# Mutating a minibinder against a bacterial carboxypeptidase regulatory-like domain-containing protein

The target is a carboxypeptidase regulatory-like domain-containing protein from bacteria.

Target sequence: MERLITLICIVSLLFSCEKGTGTFVIKGKISDQTFQTGLEGAVISIYKVPIGTSDELFVESLTLPANGTYEFSVPREKMERYILRVDKPLYFPIEKNLYYSELSIEKDNLCDLGTKAMSWAKIHFKNNNPVPMDHFRYIKQEGLAACLSCCPSTTQNFYGSLDTTFYCVNNGNTTYSIYYWEMNTNNSGLKTTNTTAFDTTLIEVIY

Starting minibinder sequence: DDEDDEELVELNNQIHEEADGLSLADQRAVAKKNAAAQEASKAAGGKKKKAKKKLIRTRKKLLKEVRRLLAQ

This is the structural model for those sequences.
């Protein structure tokens, strides 16, 4: 009995040692930064990218609980990197690269991430009595920037006739504002709104 | 009154036309300062002579800052 218990313990240790490559424990908390909670119900996934390829190979996923905590235990494999992805409808997706040289088998690899709910500003510009020399300009003052789907942060110019509507993605429950002016006039101003999470909020300039 | 309105328009044109030569961060800062000054002038009742004169002074100062940044 004592030797059988000892053999079982040795075999258990050998299984751990026979993996040879060890195990990466990757864990943390995914936060909902809009509502100051865990990102409940999001799906977090881990992928691996072999050295010398662009292939992203799925490893595992789970659905986040209310506190947003997660833990992956994955066999250590010499990869270029691992990738964490977090997706939840109407939230900005998260992608985090975990390069192989930055991971340890000797301690937990802590990775806390956060995202925000999406919202949109609906921008409507209309020139009521257009003449060809009219020149309307605006620049975004407050609002989400530096993303592929973001509206431009540079000064935008419009001439003559205009009646246009476009949508600008923004962080939920945050300010979106523009400064506008019509050249050769004193017609200018600041339009500001708070874009409610998951919703679209109108900013309108009729000039 | 009409001279002040014309000066306000001219200063605004100059500020924003010349600011196009600045970095994006500086263009935004200029627009923010001008927007704040415009809103303050509107809050004072827009037609008050004192508020217009203050806005002129603020825009003159802002134009000088734009030109200073361009010269760097």
């Amino acid at each position: 009995m004592e030797r059988l218990i000892t053999l079982i313990c040795i075999v258990s240790l050998l299984f751990s040692c026979e993996k040879g490559t060890g195990t990466f424990v990757i864990k943390g908390k995914i936060s909902d930064q809009t509502f100051q909670t865990g990102l409940e119900g999001a799906v977090i996934s881990i992928y691996k990218v072999p050295i010398g390829t662009s292939d992203e190979l799925f490893v595992e996923s789970l659905t986040l609980p209310a506190n947003g905590t997660y833990e992956f235990s994955v066999p250590r494999e010499k990869m270029e990197r691992y990738i964490l992805r977090v997706d939840k409808p109407l939230y900005f997706p998260i992608e985090k690269n975990l390069y192989y040289s930055e991971l340890s088998i000797e301690k937990d690899n802590l990775c806390d991430l956060g995202t925000k709910a999406m919202s949109w500003a609906k921008i409507h510009f209309k020139n009521n009595n257009p003449v060809p020399m009219d020149h309307f300009r605006y620049i975004k003052q407050e609002g989400l920037a530096a993303c592929l789907s973001c509206c431009p942060s540079t000064t935008q110019n419009f001439y003559g006739s205009l009646d246009t509507t476009f949508y600008c993605v923004n962080n939920g429950n945050t300010t979106y504002s523009i400064y506008y002016w019509e050249m050769n006039t004193n017609n200018s101003g600041l339009k500001t709104t708070n874009t409610t999470a998951f919703d679209t909020t109108l900013i309108e300039v009729i000039y | 009154d009409d001279e002040d309105d014309e000066e306000l328009v001219e200063l605004n044109n100059q500020i924003h036309e010349e600011a196009d030569g600045l970095s994006l961060a500086d263009q935004r800062a200029v627009a923010k300062k001008n927007a704040a000054a415009q809103e303050a002038s509107k809050a004072a009742g827009g037609k008050k002579k004192k508020a217009k004169k203050k806005l002129i002074r603020t825009r003159k100062k802002l134009l000088k800052e734009v030109r200073r940044l361009l010269a760097q």

All structures and binding outcomes described here were computed rather than measured.

## Trial 1: L8M

Computationally, the binder carrying L8M bound comparably to the starting design. Leu8, in helix 1, only grazed the target's loop residue Asn186, and the more flexible methionine did the same. A backbone hydrogen bond from binder Asp5 to Asn186 disappeared at no apparent cost. The starting design remained the current lead.

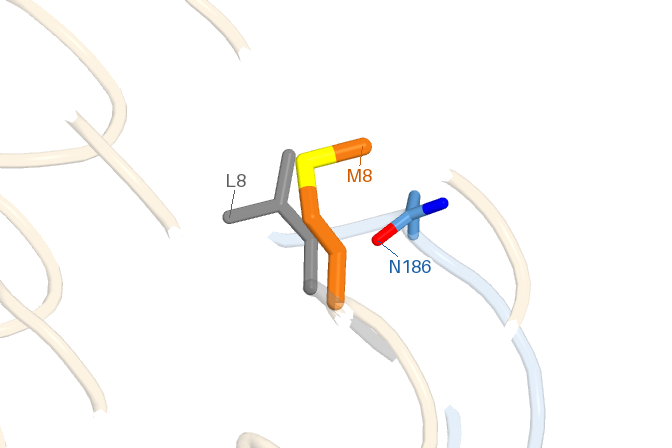
L8M beside target Asn186, with the old side chain in gray, the new one in orange and the target in blue. Dashes in these pictures mark polar contacts in a single prediction; some don't hold up in repeat predictions, and the text doesn't count them.

## Trial 2: N12S and N34Q

With N12S and N34Q, the binder's predicted hold on the target tightened. In helix 1, Asn12 had brushed target Tyr179 and Trp181, whereas the smaller serine brushed Thr185. In helix 2, Asn34 had hydrogen-bonded to Tyr179, and the longer glutamine packed against it instead.

Elsewhere, binder Gln38 gained hydrogen bonds to target Ser188, while binder Arg28 exchanged a bond to the Lys140 backbone for packing on Ile139. The helices may have settled more closely onto the target, but neither mutation could be credited alone. Both were carried forward.

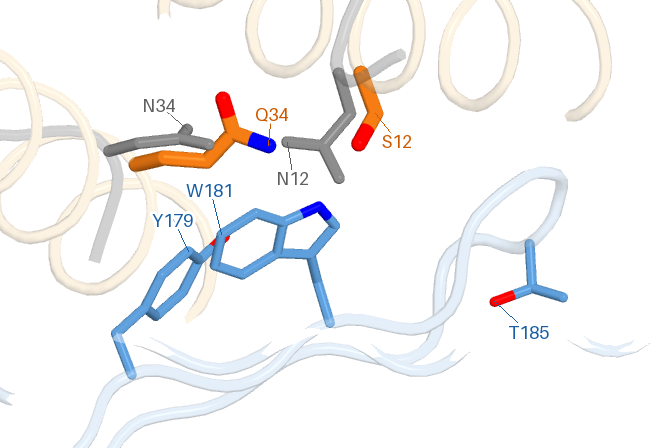
N34Q and N12S with target Tyr179, Trp181 and Thr185.

## Trial 3: H16R and A35L

With H16R and A35L installed, the binder was predicted to be far inferior to the current lead. His16, in helix 1, had hydrogen-bonded to target Tyr179 and packed on Tyr179 and Trp181. Arginine left Tyr179, lying against Trp181 and Met183 and making a backbone hydrogen bond to Arg137. In helix 2, Leu35 kept the alanine's contact with Tyr179 and also reached Gly189 and Leu190, but binder Gln34 lost its packing on Tyr179.

Removing the histidine, bringing a positive charge near Arg137 or crowding Tyr179 with leucine could each have been responsible. Neither mutation was kept.

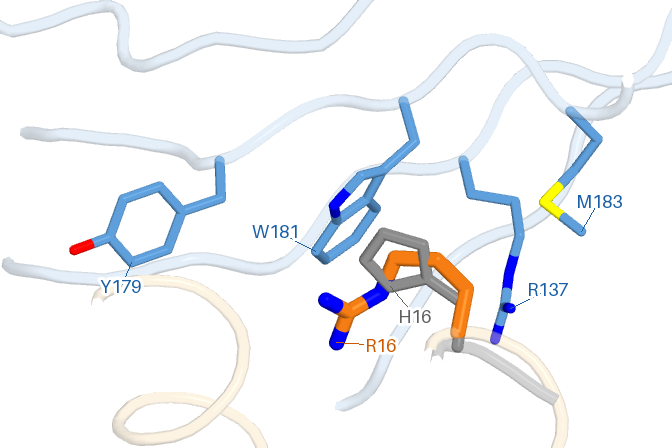
H16R with target Arg137, Tyr179, Trp181 and Met183.

## Trial 4: K32W

Computationally, the binder carrying K32W bound more favorably than the current lead. Lys32, in helix 2, had scarcely reached target Gln141. Tryptophan packed across the strand residues Gln141, Glu142 and Leu190, and binder Arg28 gained a backbone hydrogen bond to Gln141.

A broad, rigid indole can cover both a leucine and the aliphatic stems of polar side chains. This added coverage probably outweighed the loss of packing between binder His16 and target Tyr179. Trp32 joined the lead.

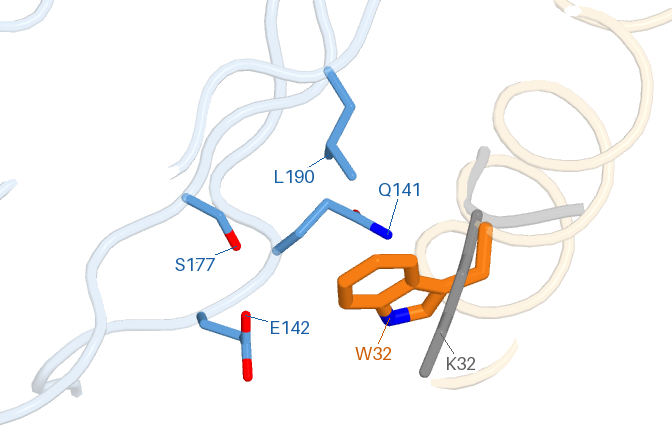
K32W with target Gln141, Glu142, Ser177 and Leu190.

## Trial 5: L8Q and W32N

With L8Q and W32N, the modelled grip on the target loosened. Gln8 remained as peripheral to target Asn186 as leucine had been, and binder Asp5 lost its backbone bond to that residue. Asn32 hydrogen-bonded to target Gln141 but gave up the tryptophan's packing on Gln141, Glu142 and Leu190.

Position 32 was the likelier cause, since an exposed hydrogen bond competes with water and seldom repays the loss of a large packed surface. The current lead retained Leu8 and Trp32.

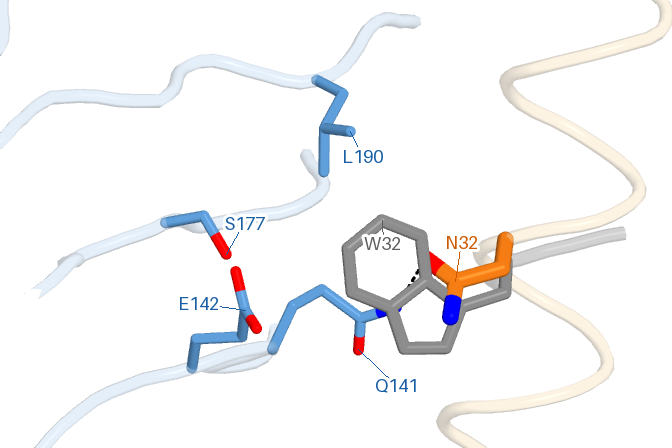
W32N with target Gln141, Glu142, Ser177 and Leu190.

## Trial 6: A31Y

With A31Y installed, the design was predicted to be a superior binder. Ala31, in helix 2, had touched only target Tyr179, whereas tyrosine packed on Ile139, Tyr179 and Trp181. The ring apparently filled space over this hydrophobic and aromatic strand surface that a methyl group had left open.

Binder His16 regained its packing on Tyr179 while losing a hydrogen bond to Trp181, and binder Arg28 left Ile139. Binder Val9 gained a backbone bond to Asn186, and Leu24 gained packing on Thr154. The mutation was carried forward.

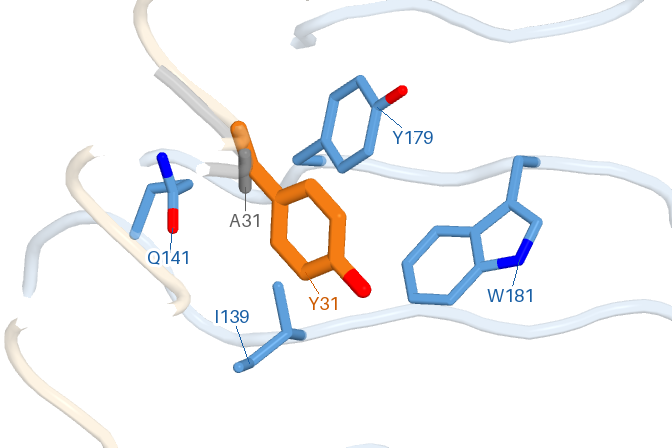
A31Y with target Ile139, Gln141, Tyr179 and Trp181.

## Trial 7: R28Q and R59Q

Computationally, the binder carrying R28Q and R59Q bound about as well as the current lead. In helix 2, Gln28 preserved the arginine's packing and backbone hydrogen bond with target Gln141, and added a bond to the Lys140 backbone. In helix 3, Gln59 lost the arginine's hydrogen bond to target Asn186, although binder Gln38 gained one. Binder Leu8 also packed on Asn186, while Val9 lost its bond there and Leu24 left Thr154.

These exchanges appeared to balance, suggesting that neither positive charge was essential. The lead was unchanged.

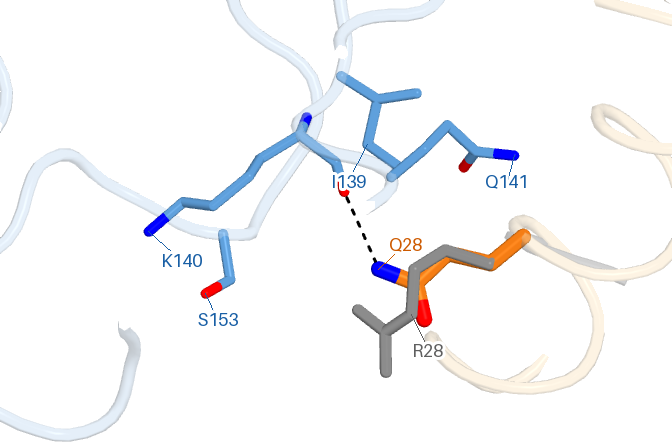
R28Q with target Ile139, Lys140, Gln141 and Ser153.

## Trial 8: E17Q

With E17Q, the predicted hold on the target was essentially unchanged. Glu17, in helix 1, had packed on target Met183, and glutamine did likewise. The two side chains have nearly the same shape, so this contact seemed to depend on shape more than charge. Binder Val9 lost its backbone bond to Asn186 without evident penalty. The current lead kept Glu17.

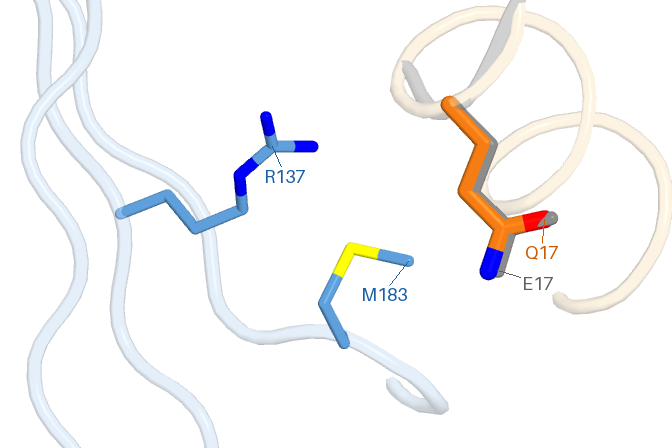
E17Q with target Arg137 and Met183.

## Trial 9: H16F

With H16F installed, the design was expected to be an inferior binder. Phenylalanine retained the histidine's packing on target Tyr179 and Trp181, extended it to Met183 and made a backbone hydrogen bond to Arg137. Binder Val9 traded its bond to Asn186 for packing.

A phenyl ring, however, could not reproduce the imidazole's hydrogen bond to Tyr179. Arginine had lost the same bond in trial 3, which suggested that this site needed a well-placed polar atom as well as packing. His16 stayed.

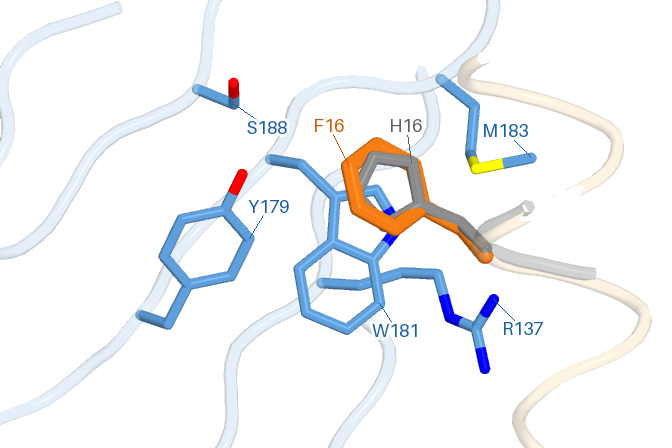
H16F with target Arg137, Tyr179, Trp181, Met183 and Ser188.

## Trial 10: D20E

Computationally, the binder carrying D20E bound on a par with the current lead. Asp20, in helix 1, had formed a salt bridge with target Arg137, and glutamate preserved it. The flexible arginine presumably accommodated the extra methylene. Binder Arg28 picked up a hydrogen bond to the target's Ser153 backbone, with no clear benefit. Asp20 was retained.

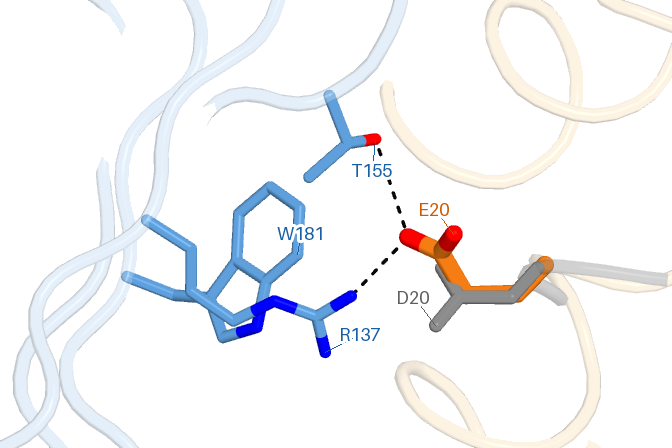
D20E with target Arg137, Thr155 and Trp181.

## Trial 11: R28I

With R28I, the binder's predicted hold weakened greatly. Arg28 had packed on target Gln141 and bonded to it through the backbone, but the isoleucine variant could not be placed reliably on the target, so its contacts were unknown.

Arginine and glutamine are both unbranched near the backbone and have polar tips. A β-branched, wholly nonpolar side chain may have fitted poorly against this polar stretch of strand. The mutation was discarded.

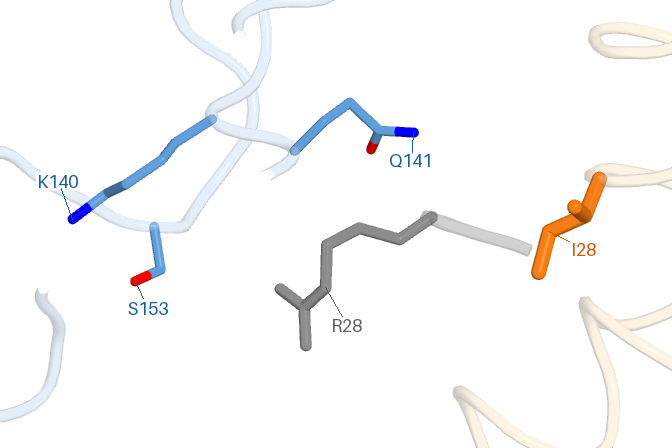
R28I laid onto the earlier design's pose, with target Lys140, Gln141 and Ser153.

## Trial 12: L24R

With L24R installed, the binder was predicted to be inferior to the current lead. Leu24, in helix 2, had packed on the target's loop residues Ser153 and Thr154. Arginine instead hydrogen-bonded to the backbones of Lys140 and Ser153. Binder Arg28 abandoned Gln141 for a salt bridge with Glu142, and Val9 lost its bond to Asn186.

The long cation may have displaced the neighboring Arg28, costing more than the new polar contacts returned. Leu24 stayed.

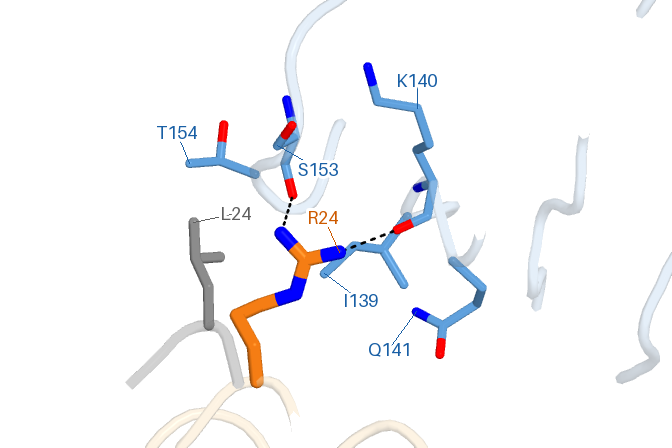
L24R with target Ile139, Lys140, Gln141, Ser153 and Thr154.

## Trial 13: R28Q

Computationally, the binder carrying R28Q alone bound comparably to the current lead. As in trial 7, glutamine maintained the contacts with target Gln141 and bonded to the Lys140 backbone, while binder Leu24 lost its packing on Thr154. This single mutation showed that the predictions did not require a charge at position 28. With no gain, Arg28 was kept.

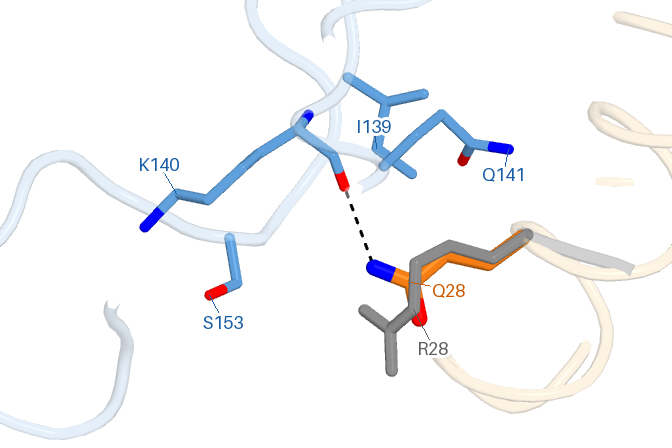
R28Q with target Ile139, Lys140, Gln141 and Ser153.

## Trial 14: L24E

With L24E, the modelled hold on the target stayed about the same. Glutamate kept the leucine's packing on target Ser153 but not Thr154. Binder Arg28 remained on Gln141 and added a hydrogen bond to the Ser153 backbone.

Position 24 therefore did not need to be hydrophobic, and arginine's poorer showing more plausibly reflected its length or positive charge. The current lead was unchanged.

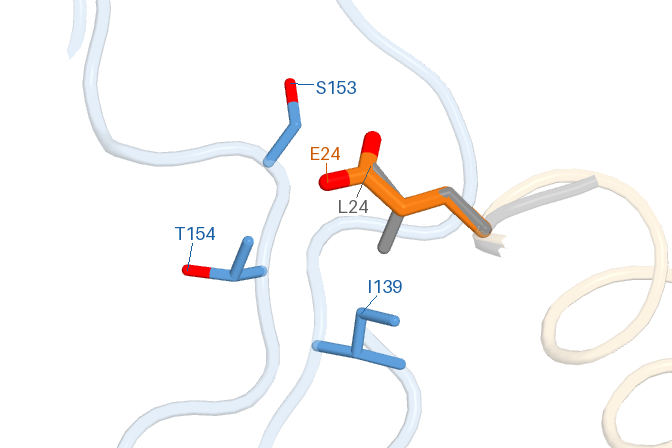
L24E with target Ile139, Ser153 and Thr154.

## Trial 15: L8N and R28Q

With L8N and R28Q installed, the design was predicted to be an equivalent binder. Asn8, like leucine, only skimmed target Asn186. Gln28 again held Gln141 and bonded to the Lys140 backbone. Binder Val9 switched from bonding to packing at Asn186, while His16 lost its packing on Tyr179 and Leu24 left Thr154.

Position 8 appeared to lie too near the rim for its chemistry to matter much. Neither mutation was adopted.

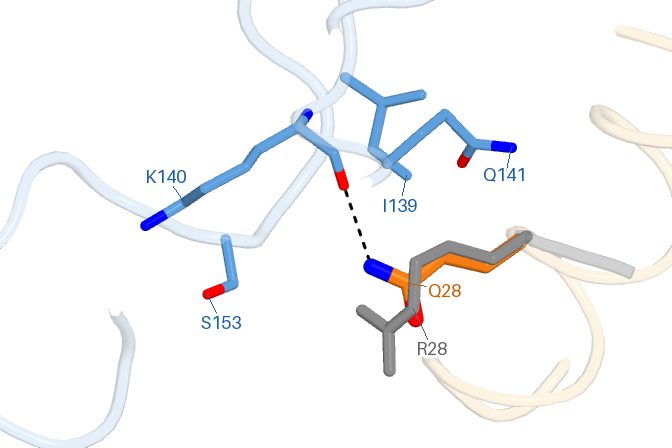
R28Q with target Ile139, Lys140, Gln141 and Ser153.

## Trial 16: H16M and Q27E

Computationally, the binder carrying H16M and Q27E bound far less favorably than the current lead. Met16 packed on target Trp181 and Met183 and made a backbone bond to Arg137, but lost both the hydrogen bond and the packing with Tyr179. In helix 2, Gln27 had only grazed Ile139 and Thr155, whereas glutamate packed on the former and hydrogen-bonded to the latter. Binder Val9 lost its bond to Asn186, and Leu24 left Thr154.

The earlier histidine replacements pointed to position 16 as the cause, although a penalty from the new charge at 27 could not be excluded. Both mutations were discarded.

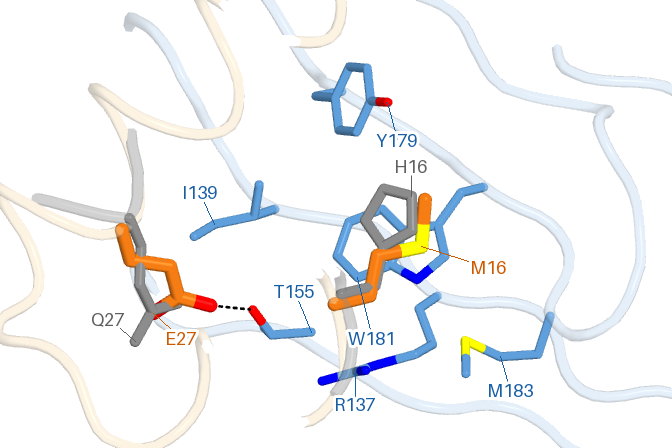
H16M and Q27E with target Arg137, Ile139, Thr155, Tyr179, Trp181 and Met183.

## Trial 17: D20Y

With D20Y, the predicted grip on the target loosened sharply. The variant gave no trustworthy bound arrangement from which to read contacts. Tyrosine could not form the salt bridge to target Arg137 that both aspartate and glutamate had made, and its bulk may also have obstructed the approach of helix 1. Asp20 remained in the current lead.

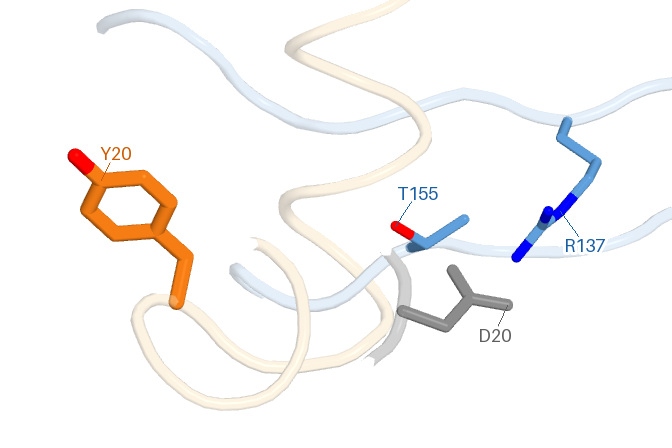
D20Y laid onto the earlier design's pose, with target Arg137 and Thr155.

## Trial 18: S12F

With S12F installed, the binder was predicted to be equivalent to the current lead. Ser12 had made only a glancing contact with target Thr185, whereas phenylalanine packed on Trp181 and on Thr185, Asn186, Asn187 and Ser188. Binder Gln27 gained packing on Ile139 and Gln34 bonded to Ser188, while Val9 lost its bond to Asn186.

The contacts did not explain why so much added packing brought no gain, though covering a largely polar loop may offer little reward. Ser12 was retained.

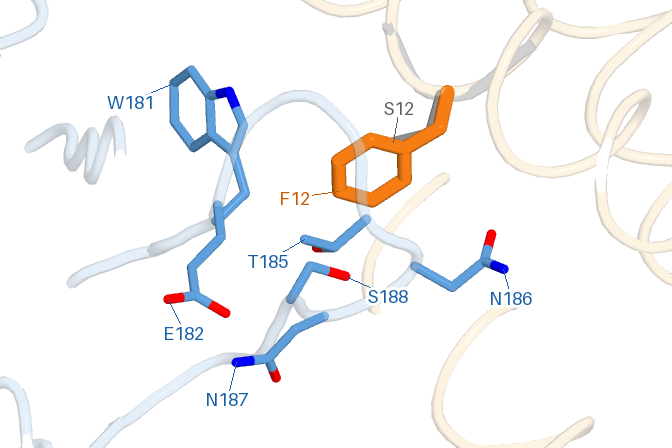
S12F with target Trp181, Glu182, Thr185, Asn186, Asn187 and Ser188.

## The final design

The best design was the lead from trial 6, carrying N12S, A31Y, K32W and N34Q. It was predicted to bind far better than the starting design, and its interface was modelled with confidence.

Final sequence: DDEDDEELVELSNQIHEEADGLSLADQRAVYWKQAAAQEASKAAGGKKKKAKKKLIRTRKKLLKEVRRLLAQ

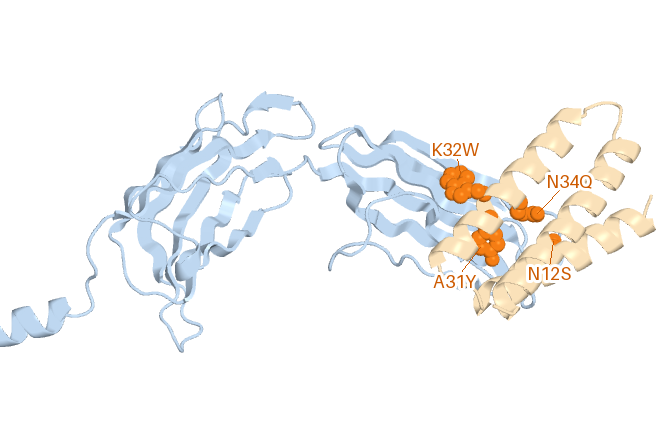
The final complex, with the target in pale blue, the binder in pale orange and the side chains that differ from the start as orange spheres.

## What this target wants from a binder

The predictions favored large aromatic side chains over the target's strands, with binder Tyr31 covering Ile139, Tyr179 and Trp181, and binder Trp32 covering Gln141, Glu142 and Leu190. They also favored histidine at position 16 to pack on and hydrogen-bond to target Tyr179, aspartate or glutamate at 20 to pair with Arg137, and arginine or glutamine at 28 against Gln141.

Binder Gln34 and Ala35 added packing on Tyr179, while Val9, Asn13, Gln38 and Arg59 engaged the target's stretch from Met183 to Ser188. Of these, Val9, Asn13 and Gln38 were never mutated, so their preferences remained untested. Positions 8, 12 and 17 tolerated substitution, and position 24 accepted leucine or glutamate.

The predictions argued against replacing His16, placing tyrosine at 20, arginine at 24 or isoleucine at 28, and probably against shrinking Trp32. Additional contacts alone did not ensure better predicted binding. The favored designs covered the target's hydrophobic strand residues while preserving the polar pairings with Tyr179 and Arg137.